Side-chain edits in a minibinder designed against ADP-ribose pyrophosphatase

Target sequence, ADP-ribose pyrophosphatase: MKVVESKYMYKGKILNLRVDKIQLPDHEEVTREVVEFIGACAVVPVLDDTIIFVKQYRHPAGKKLLEIPAGKLEPGENIEETAERELKEEIGYRALDLHKIGEFYLTPGYSTEKIHIFIAQNLIPESLPRDKGEDIEVVKLPQVRVYRMLKRGEFEDAKTIIGLFYFFNKFTSGL

Starting sequence of the 68-residue minibinder: DKLEELIEVLIEQAEEKLKKGQDLSEELIKMLLEIAKIDKDALEDKIERLAQKRGNDKTFIQILKIIN

Co-folded model of the target and the binder:
């Protein structure tokens, strides 16, 4: 396949929308709508027998969601630096032990967004200022409660579900 | 009332074995599964309350995995 033309229909603060014209091997041309997104990190923060979440309003969902801390990659940061910065900004902790679970496409049918998910352990207090206008509630939940919630389907955020399943599978794989 | 006492005794037996890295007996697993058929919410509520009281969530998560 060969991209013969790309045109940006919108360039915004969060995402870009482009339309690609591609030529198939048989010379047929098709269009593909692409949502361009730089990518994000998300972290499962483990504090003793709790997991730390954030609760924040998500305008596209029209409600508050309970999520693991997450944020966009910034220019000049590697993915570990992004994960550590987001922890300090959102929940006020630095992780002494940061383990990458993996990286995942979220909606590859139209979006370039890839999310990098980590588990953070051995947390110590260390804060960075939050962005202006962010209203983030920090929610600490016991791991047993979180596991029950996960099995009951009470989480609605995909990166949170992925991170939690990896955490609980790794943590209790020896049964 | 008697069921709640049995639930607590069985959870405590499971906790003791798992903290020592030991396997649960087939009989203990069968009893936990039978209680889960009767009232899974009551069993899970008790597991959670004991975990909050004792703070060893890893062990109690292992018990939850057995009954799920």
């Amino acid at each position: 396949m060969k991209v013969v033309e790309s045109k940006y229909m919108y360039k915004g603060k969060i995402l870009n929308l482009r339309v690609d014209k591609i030529q198939l091997p048989d010379h047929e041309e098709v269009t593909r709508e692409v949502v361009e997104f730089i990518g994000a990190c998300a972290v499962v923060p483990v504090l003793d027998d709790t997991i730390i979440f954030v609760k924040q309003y998500r305008h596209p969902a029209g409600k508050k969601l309970l999520e693991i801390p997450a944020g966009k990659l910034e220019p000049g940061e590697n993915i570990e630096e992004t994960a550590e910065r987001e922890l300090k900004e959102e929940i006020g902790y630095r992780a002494l032990d940061l383990h990458k679970i993996g990286e995942f496409y979220l909606t590859p049918g139209y979006s370039t967004e890839k999310i990098h998910i980590f588990i953070a352990q051995n947390l110590i207090p260390e804060s960075l200022p939050r962005d202006k206008g962010e209203d983030i509630e920090v929610v600490k939940l016991p791991q047993v409660r979180v596991y029950r919630m996960l099995k009951r389907g009470e989480f609605e955020d995909a990166k949170t579900i992925i991170g939690l399943f990896y955490f609980f599978n790794k943590f209790t794989s020896g049964l | 009332d008697k069921l709640e006492e049995l639930i607590e005794v069985l959870i405590e037996q499971a906790e003791e074995k798992l903290k020592k890295g030991q396997d649960l007996s087939e009989e203990l697993i069968k009893m936990l599964l039978e209680i889960a058929k009767i009232d899974k919410d009551a069993l899970e509520d008790k597991i959670e309350r004991l975990a909050q009281k004792r703070g060893n969530d890893k062990t109690f998560i292992q018990i939850l995995k057995i009954i799920n």

All structures and outcomes described here are computed predictions, and no binding has been measured.

Step 1 applies Asn68→Asp to the binder's C-terminal residue, and the variant outperforms the starting design in silico. Asn68 only grazes target Lys151, whereas Asp68 forms a hydrogen bond with target Tyr147. A carboxylate is a good acceptor for a tyrosine hydroxyl, so the edit probably gives the end of the chain an anchor. This design becomes the incumbent.

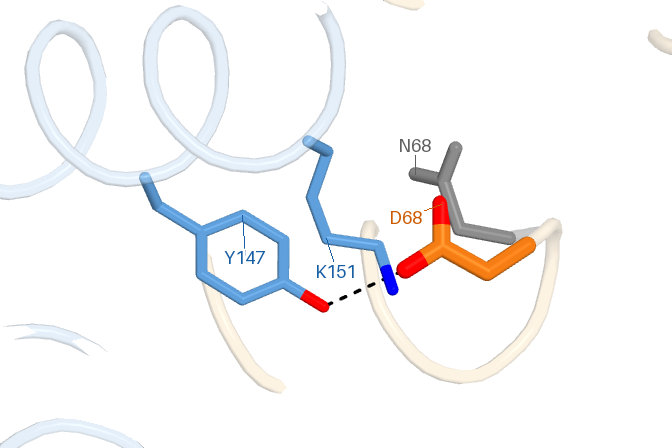
Asn68→Asp near target Tyr147 and Lys151, with the old side chain in gray, the new one in orange and target residues in blue. Dashes in these pictures mark polar contacts in a single prediction; the text goes by what most predictions agree on, which may be fewer bonds.

Step 2 introduces Lys65→Ile in binder helix 4 and outperforms the incumbent. Lys65 rests against target Tyr147 and hydrogen-bonds to Thr172 and the backbone of Phe168. Ile65 gives up those bonds and packs against Tyr147, Phe171, Thr172 and Leu175. Binder Ile61 also picks up target Phe171, and binder Ile66 reaches Leu175. This largely nonpolar patch seems better served by a branched hydrocarbon than by a charged amine. Ile65 is carried forward.

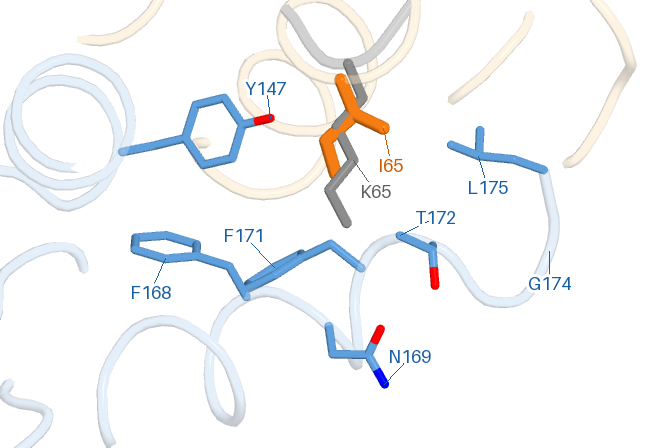
Lys65→Ile among target Tyr147, Phe168, Phe171, Thr172 and Leu175.

Step 3 pairs Asp57→Gln with Ile61→Val, both in helix 4. In silico, the result outperforms the incumbent by a wide margin. Asp57 hydrogen-bonds to the backbone of target Gln143 and Val144, but holds its negative charge close to target Asp49. Neutral Gln57 keeps those bonds, removes the like-charge pairing and adds packing against Pro142. Val61, though smaller than isoleucine, touches the same target residues: Gln143, Val144, Tyr147, Phe168 and Phe171. Relief of repulsion is a plausible explanation, but the contributions of the two edits cannot be separated. Both are retained.

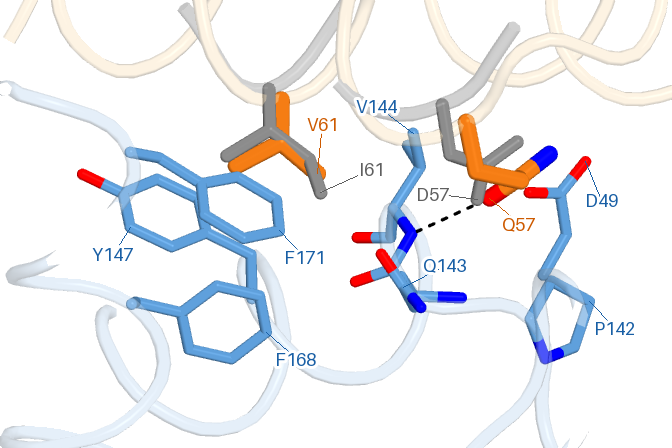
Asp57→Gln and Ile61→Val with target Asp49, Pro142, Gln143, Val144, Tyr147, Phe168 and Phe171.

In step 4, Asp23→Tyr in a binder loop accompanies Gln62→Tyr in helix 4, and the pair underperforms the incumbent. Asp23 just brushes target Gly174, and Tyr23 finds no lasting partner. Tyr62 still lies against target Leu175 but lacks the hydrogen bond that Gln62 makes to the backbone of Phe171. Binder Ile65 and Ile66 also lose touch with Leu175. The bulky ring may disturb packing around the target's C-terminus, although either edit could contribute. Neither is kept.

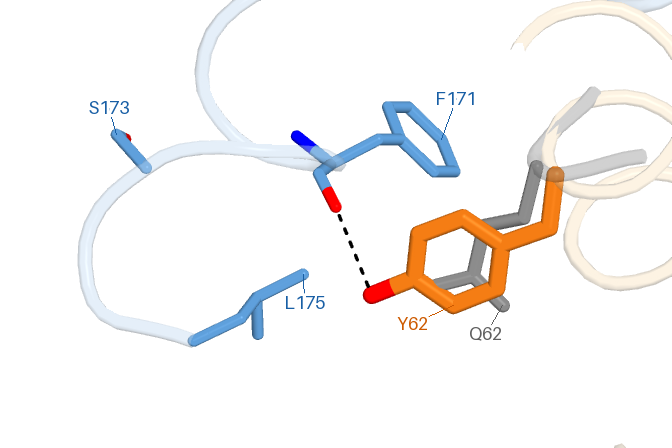
Gln62→Tyr beside target Phe171, Ser173 and Leu175.

Step 5 tests Glu48→Trp in binder helix 3, which underperforms severely. Glu48 packs against target Val144 and Arg145 and forms salt bridges with Arg145 and Arg148. With tryptophan, the binder cannot be placed reliably on the target, so no new contacts can be described. Exchanging a carboxylate that pairs with both arginines for a large neutral ring probably removes an important anchor. Glu48 stays.

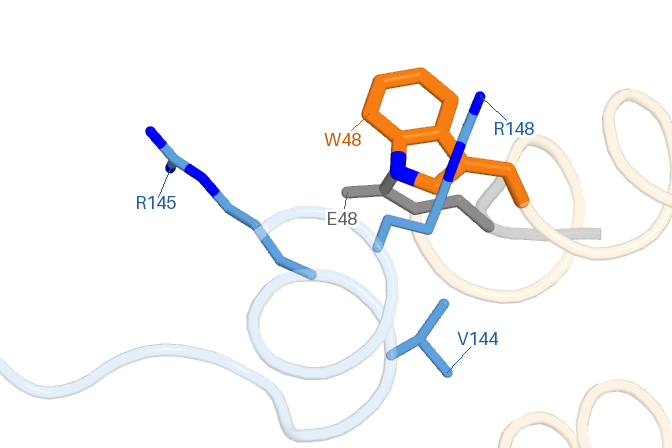
Glu48→Trp with target Val144, Arg145 and Arg148.

Step 6 combines Asp41→Glu and Gln52→Asn in helix 3, giving a design that outperforms the incumbent. Glu41 preserves the salt bridge that Asp41 makes with target Arg152. Gln52 has no persistent target contact, and Asn52 only skims Pro142. The longer acid might reach the arginine more comfortably, but such similar contacts do not establish a cause. Both edits enter the incumbent.

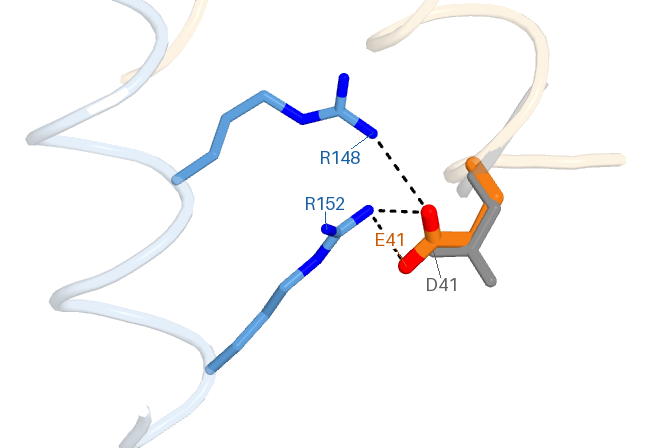
Asp41→Glu near target Arg148 and Arg152.

Step 7 places Asn56→His in the binder loop preceding helix 4, and performance is essentially unchanged. Both residues hydrogen-bond to target Asp49 through their own backbone, which probably explains why the side chain matters little here. The incumbent keeps Asn56.

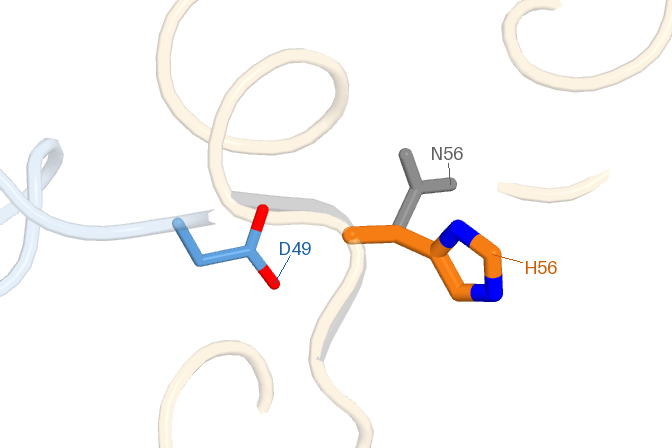
Asn56→His next to target Asp49.

With Ile11→Val in binder helix 1, step 8 performs on a par with the incumbent. Neither side chain engages the target. Binder Leu64 loses its packing against target Arg148, and Ile65 its packing against Phe171, at no evident cost. The edit is not adopted.

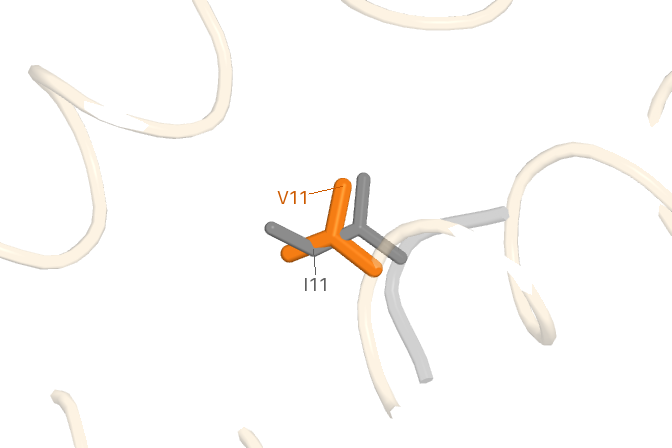
Ile11→Val, with no target residue close enough to be drawn.

Step 9 makes the helix 3 edit Ala51→His and markedly underperforms in silico. Ala51 sits against target Val144, while His51 touches both Val144 and Pro142. Binder Glu44 gains a salt bridge with target Arg152, and binder Leu64 meets Val144. However, binder Gln57 loses its packing on Pro142 and its hydrogen bonds to the backbone of Gln143 and Val144. The imidazole appears to crowd Gln57 out of position, a loss that the added contacts do not offset. Alanine is retained.

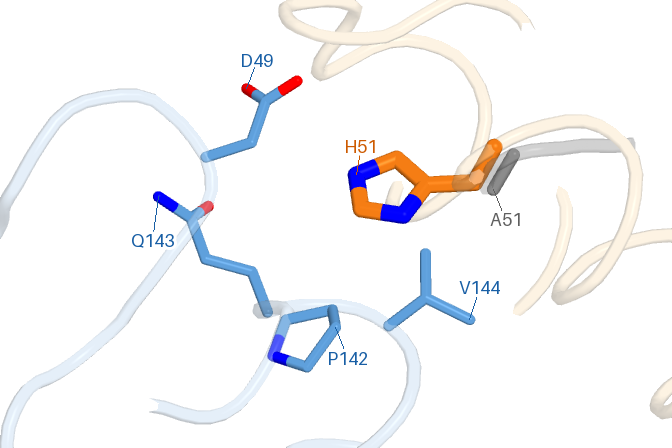
Ala51→His with target Asp49, Pro142, Gln143 and Val144.

Step 10 reverses a charge in helix 1 with Glu12→Lys, and roughly matches the incumbent. Position 12 has no stable target contact with either residue, so its charge probably has little bearing on the interface. Binder Ile65 again parts from target Phe171 without apparent penalty. Glu12 remains.

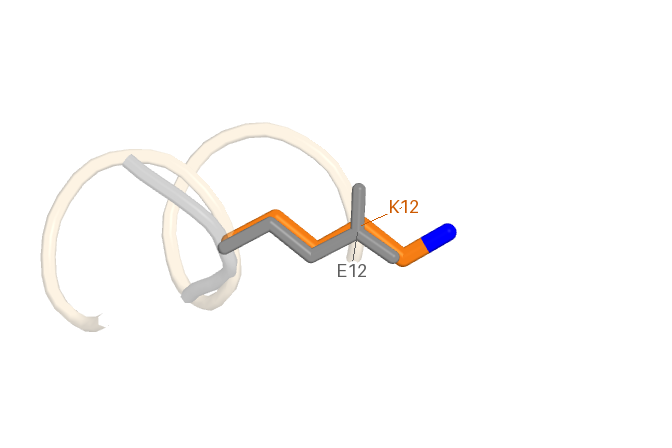
Glu12→Lys, with no target residue near enough to appear.

Step 11 joins Gln57→Asn in helix 4 with Asp68→Pro at the C-terminus. The variant underperforms the incumbent substantially. Asn57 still packs against target Asp49, Gln143 and Val144, but loses Pro142 and the hydrogen bonds Gln57 makes with Asp49 and the backbone of Gln143 and Val144. The neighboring binder Asn56 loses its bond to Asp49 too. Pro68 has no side-chain acceptor, gives up target Tyr147 and only grazes Lys151. That lysine gains a salt bridge from binder Glu44 and a backbone hydrogen bond from Leu64, but also the nearby like charge of binder Lys40. Lost polar anchoring at either edited site could explain the decline, and both edits are discarded.

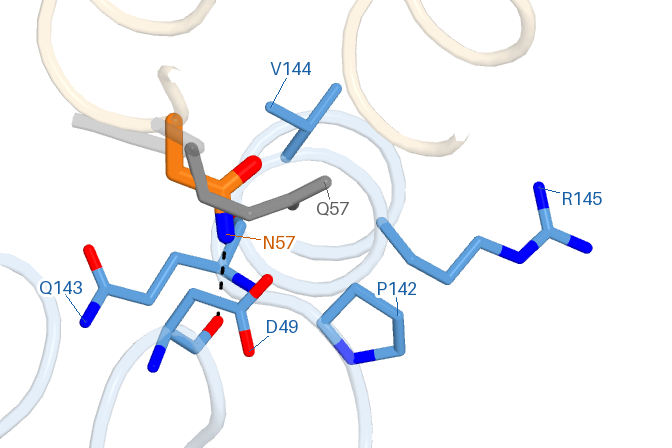
Gln57→Asn with target Asp49, Pro142, Gln143, Val144 and Arg145.

Step 12 brings Glu26→Lys and Met31→Gln into binder helix 2, and neither outperforms nor underperforms to any clear degree. These positions make no sustained contact with the target before or after editing. The packing of binder Ile65 against target Phe171 lapses once more, suggesting that this particular contact is dispensable. The incumbent stands.

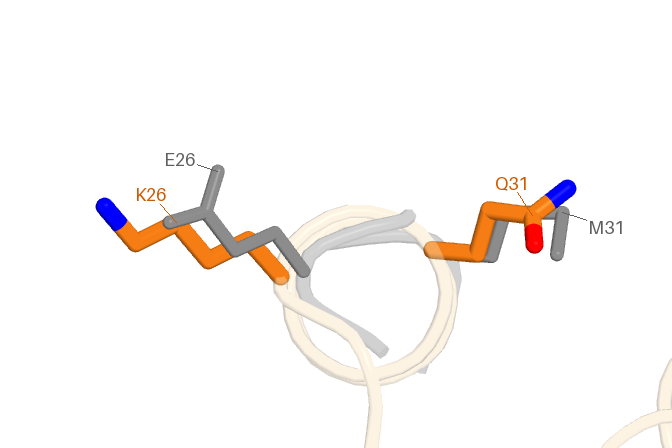
Glu26→Lys and Met31→Gln, with no target residue within drawing range.

In step 13, Asp1→Ser at the binder's N-terminus and Lys37→Glu in helix 2 leave performance about level. None of the old or new side chains holds a contact with the target, consistent with tolerance of charge changes outside the interface. The edits are not carried forward.

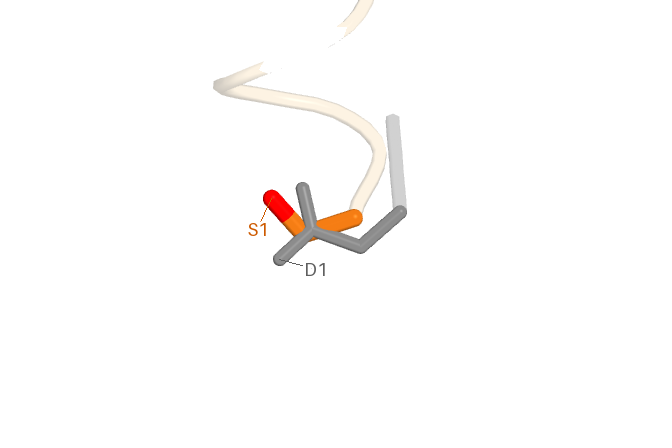
Asp1→Ser, with no target residue close enough to be shown.

Step 14 applies Glu44→Tyr and Asp45→Glu to helix 3 and heavily underperforms in silico. In the incumbent, both acids form salt bridges with target Arg148. Tyr44 still packs against the arginine but cannot pair with its charge, and Glu45, although acidic, makes only glancing contact. Binder Leu64 also leaves Arg148, and binder Gln62 loses its hydrogen bond to the backbone of target Phe171. The loss of charge pairing at Arg148 is a likely cause, with each edit's share unresolved. Glu44 and Asp45 are kept.

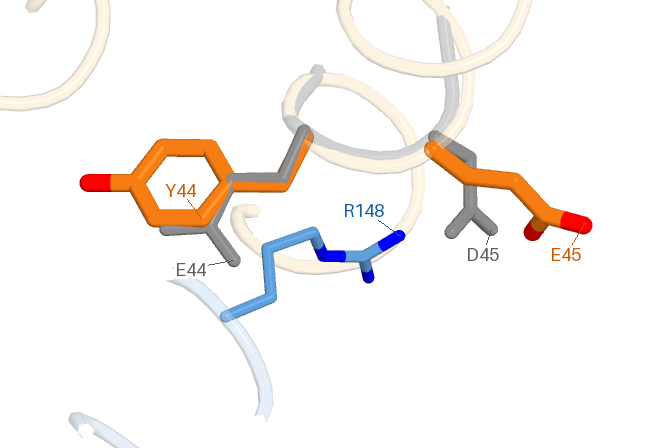
Glu44→Tyr and Asp45→Glu around target Arg148.

Step 15 puts Gln57→Ile and Lys58→Thr into helix 4, and the design greatly underperforms the incumbent. Ile57 packs against target Asp49, Gln143 and Val144, but loses Pro142 and all the hydrogen bonds made by Gln57. Thr58 touches target Phe171, as Lys58 does. Elsewhere, binder Asn56 loses its bond to Asp49, Val61 leaves target Tyr147 and Leu64 leaves Arg148. A hydrocarbon cannot hydrogen-bond to the target backbone, which may explain the decline, although an effect of Thr58 is not excluded. The incumbent is unchanged.

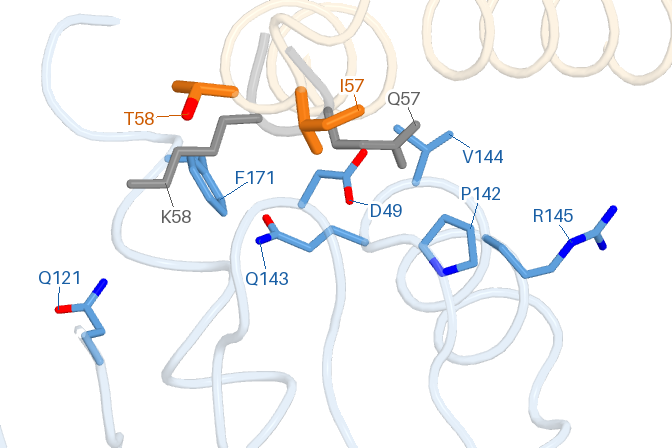
Gln57→Ile and Lys58→Thr with target Asp49, Pro142, Gln143, Val144 and Phe171.

The best design overall is that of step 6, carrying Asp41→Glu, Gln52→Asn, Asp57→Gln, Ile61→Val, Lys65→Ile and Asn68→Asp. It far outperforms the starting design in silico, and its interface is predicted with confidence.

Its sequence is: DKLEELIEVLIEQAEEKLKKGQDLSEELIKMLLEIAKIDKEALEDKIERLANKRGNQKTFVQILIIID

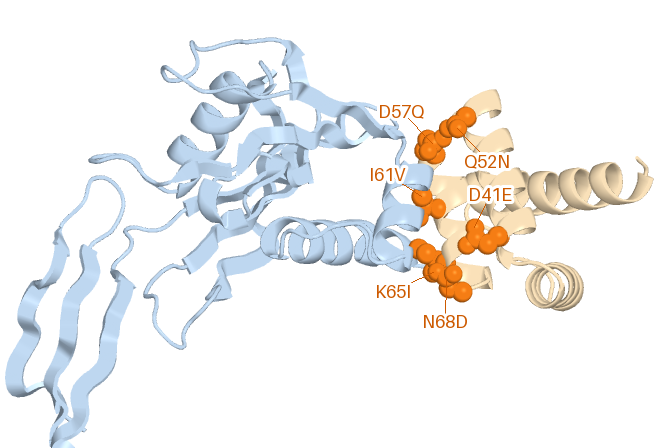
The whole final complex, with the target in pale blue, the binder in pale orange and side chains that differ from the start as orange spheres.

Against this target, the predictions favor an acidic face on binder helix 3, with Glu41 meeting target Arg152, Glu44 and Asp45 meeting Arg148, and Glu48 pairing with Arg145 and Arg148. Binder position 51, against target Val144, appears to need a small side chain. At position 57, the favored residue is glutamine, which hydrogen-bonds to the backbone of target Gln143 and Val144 without placing a negative charge beside Asp49. Designs with asparagine or isoleucine there lose these bonds and fare much worse, though each carries a second edit.

Along helix 4, the predictions favor aliphatic side chains at binder positions 61, 64, 65 and 66 over the patch formed by target Tyr147, Phe168, Phe171 and Leu175. Polar groups suit its edges, where binder Gln62 bonds to the backbone of Phe171 and Asp68 to Tyr147. The edits tried in helices 1 and 2 make little computed difference. The changes to avoid are aromatic replacements for the arginine-facing acids, added bulk at position 51, and edits that trade away the hydrogen bonds at positions 57, 62 and 68.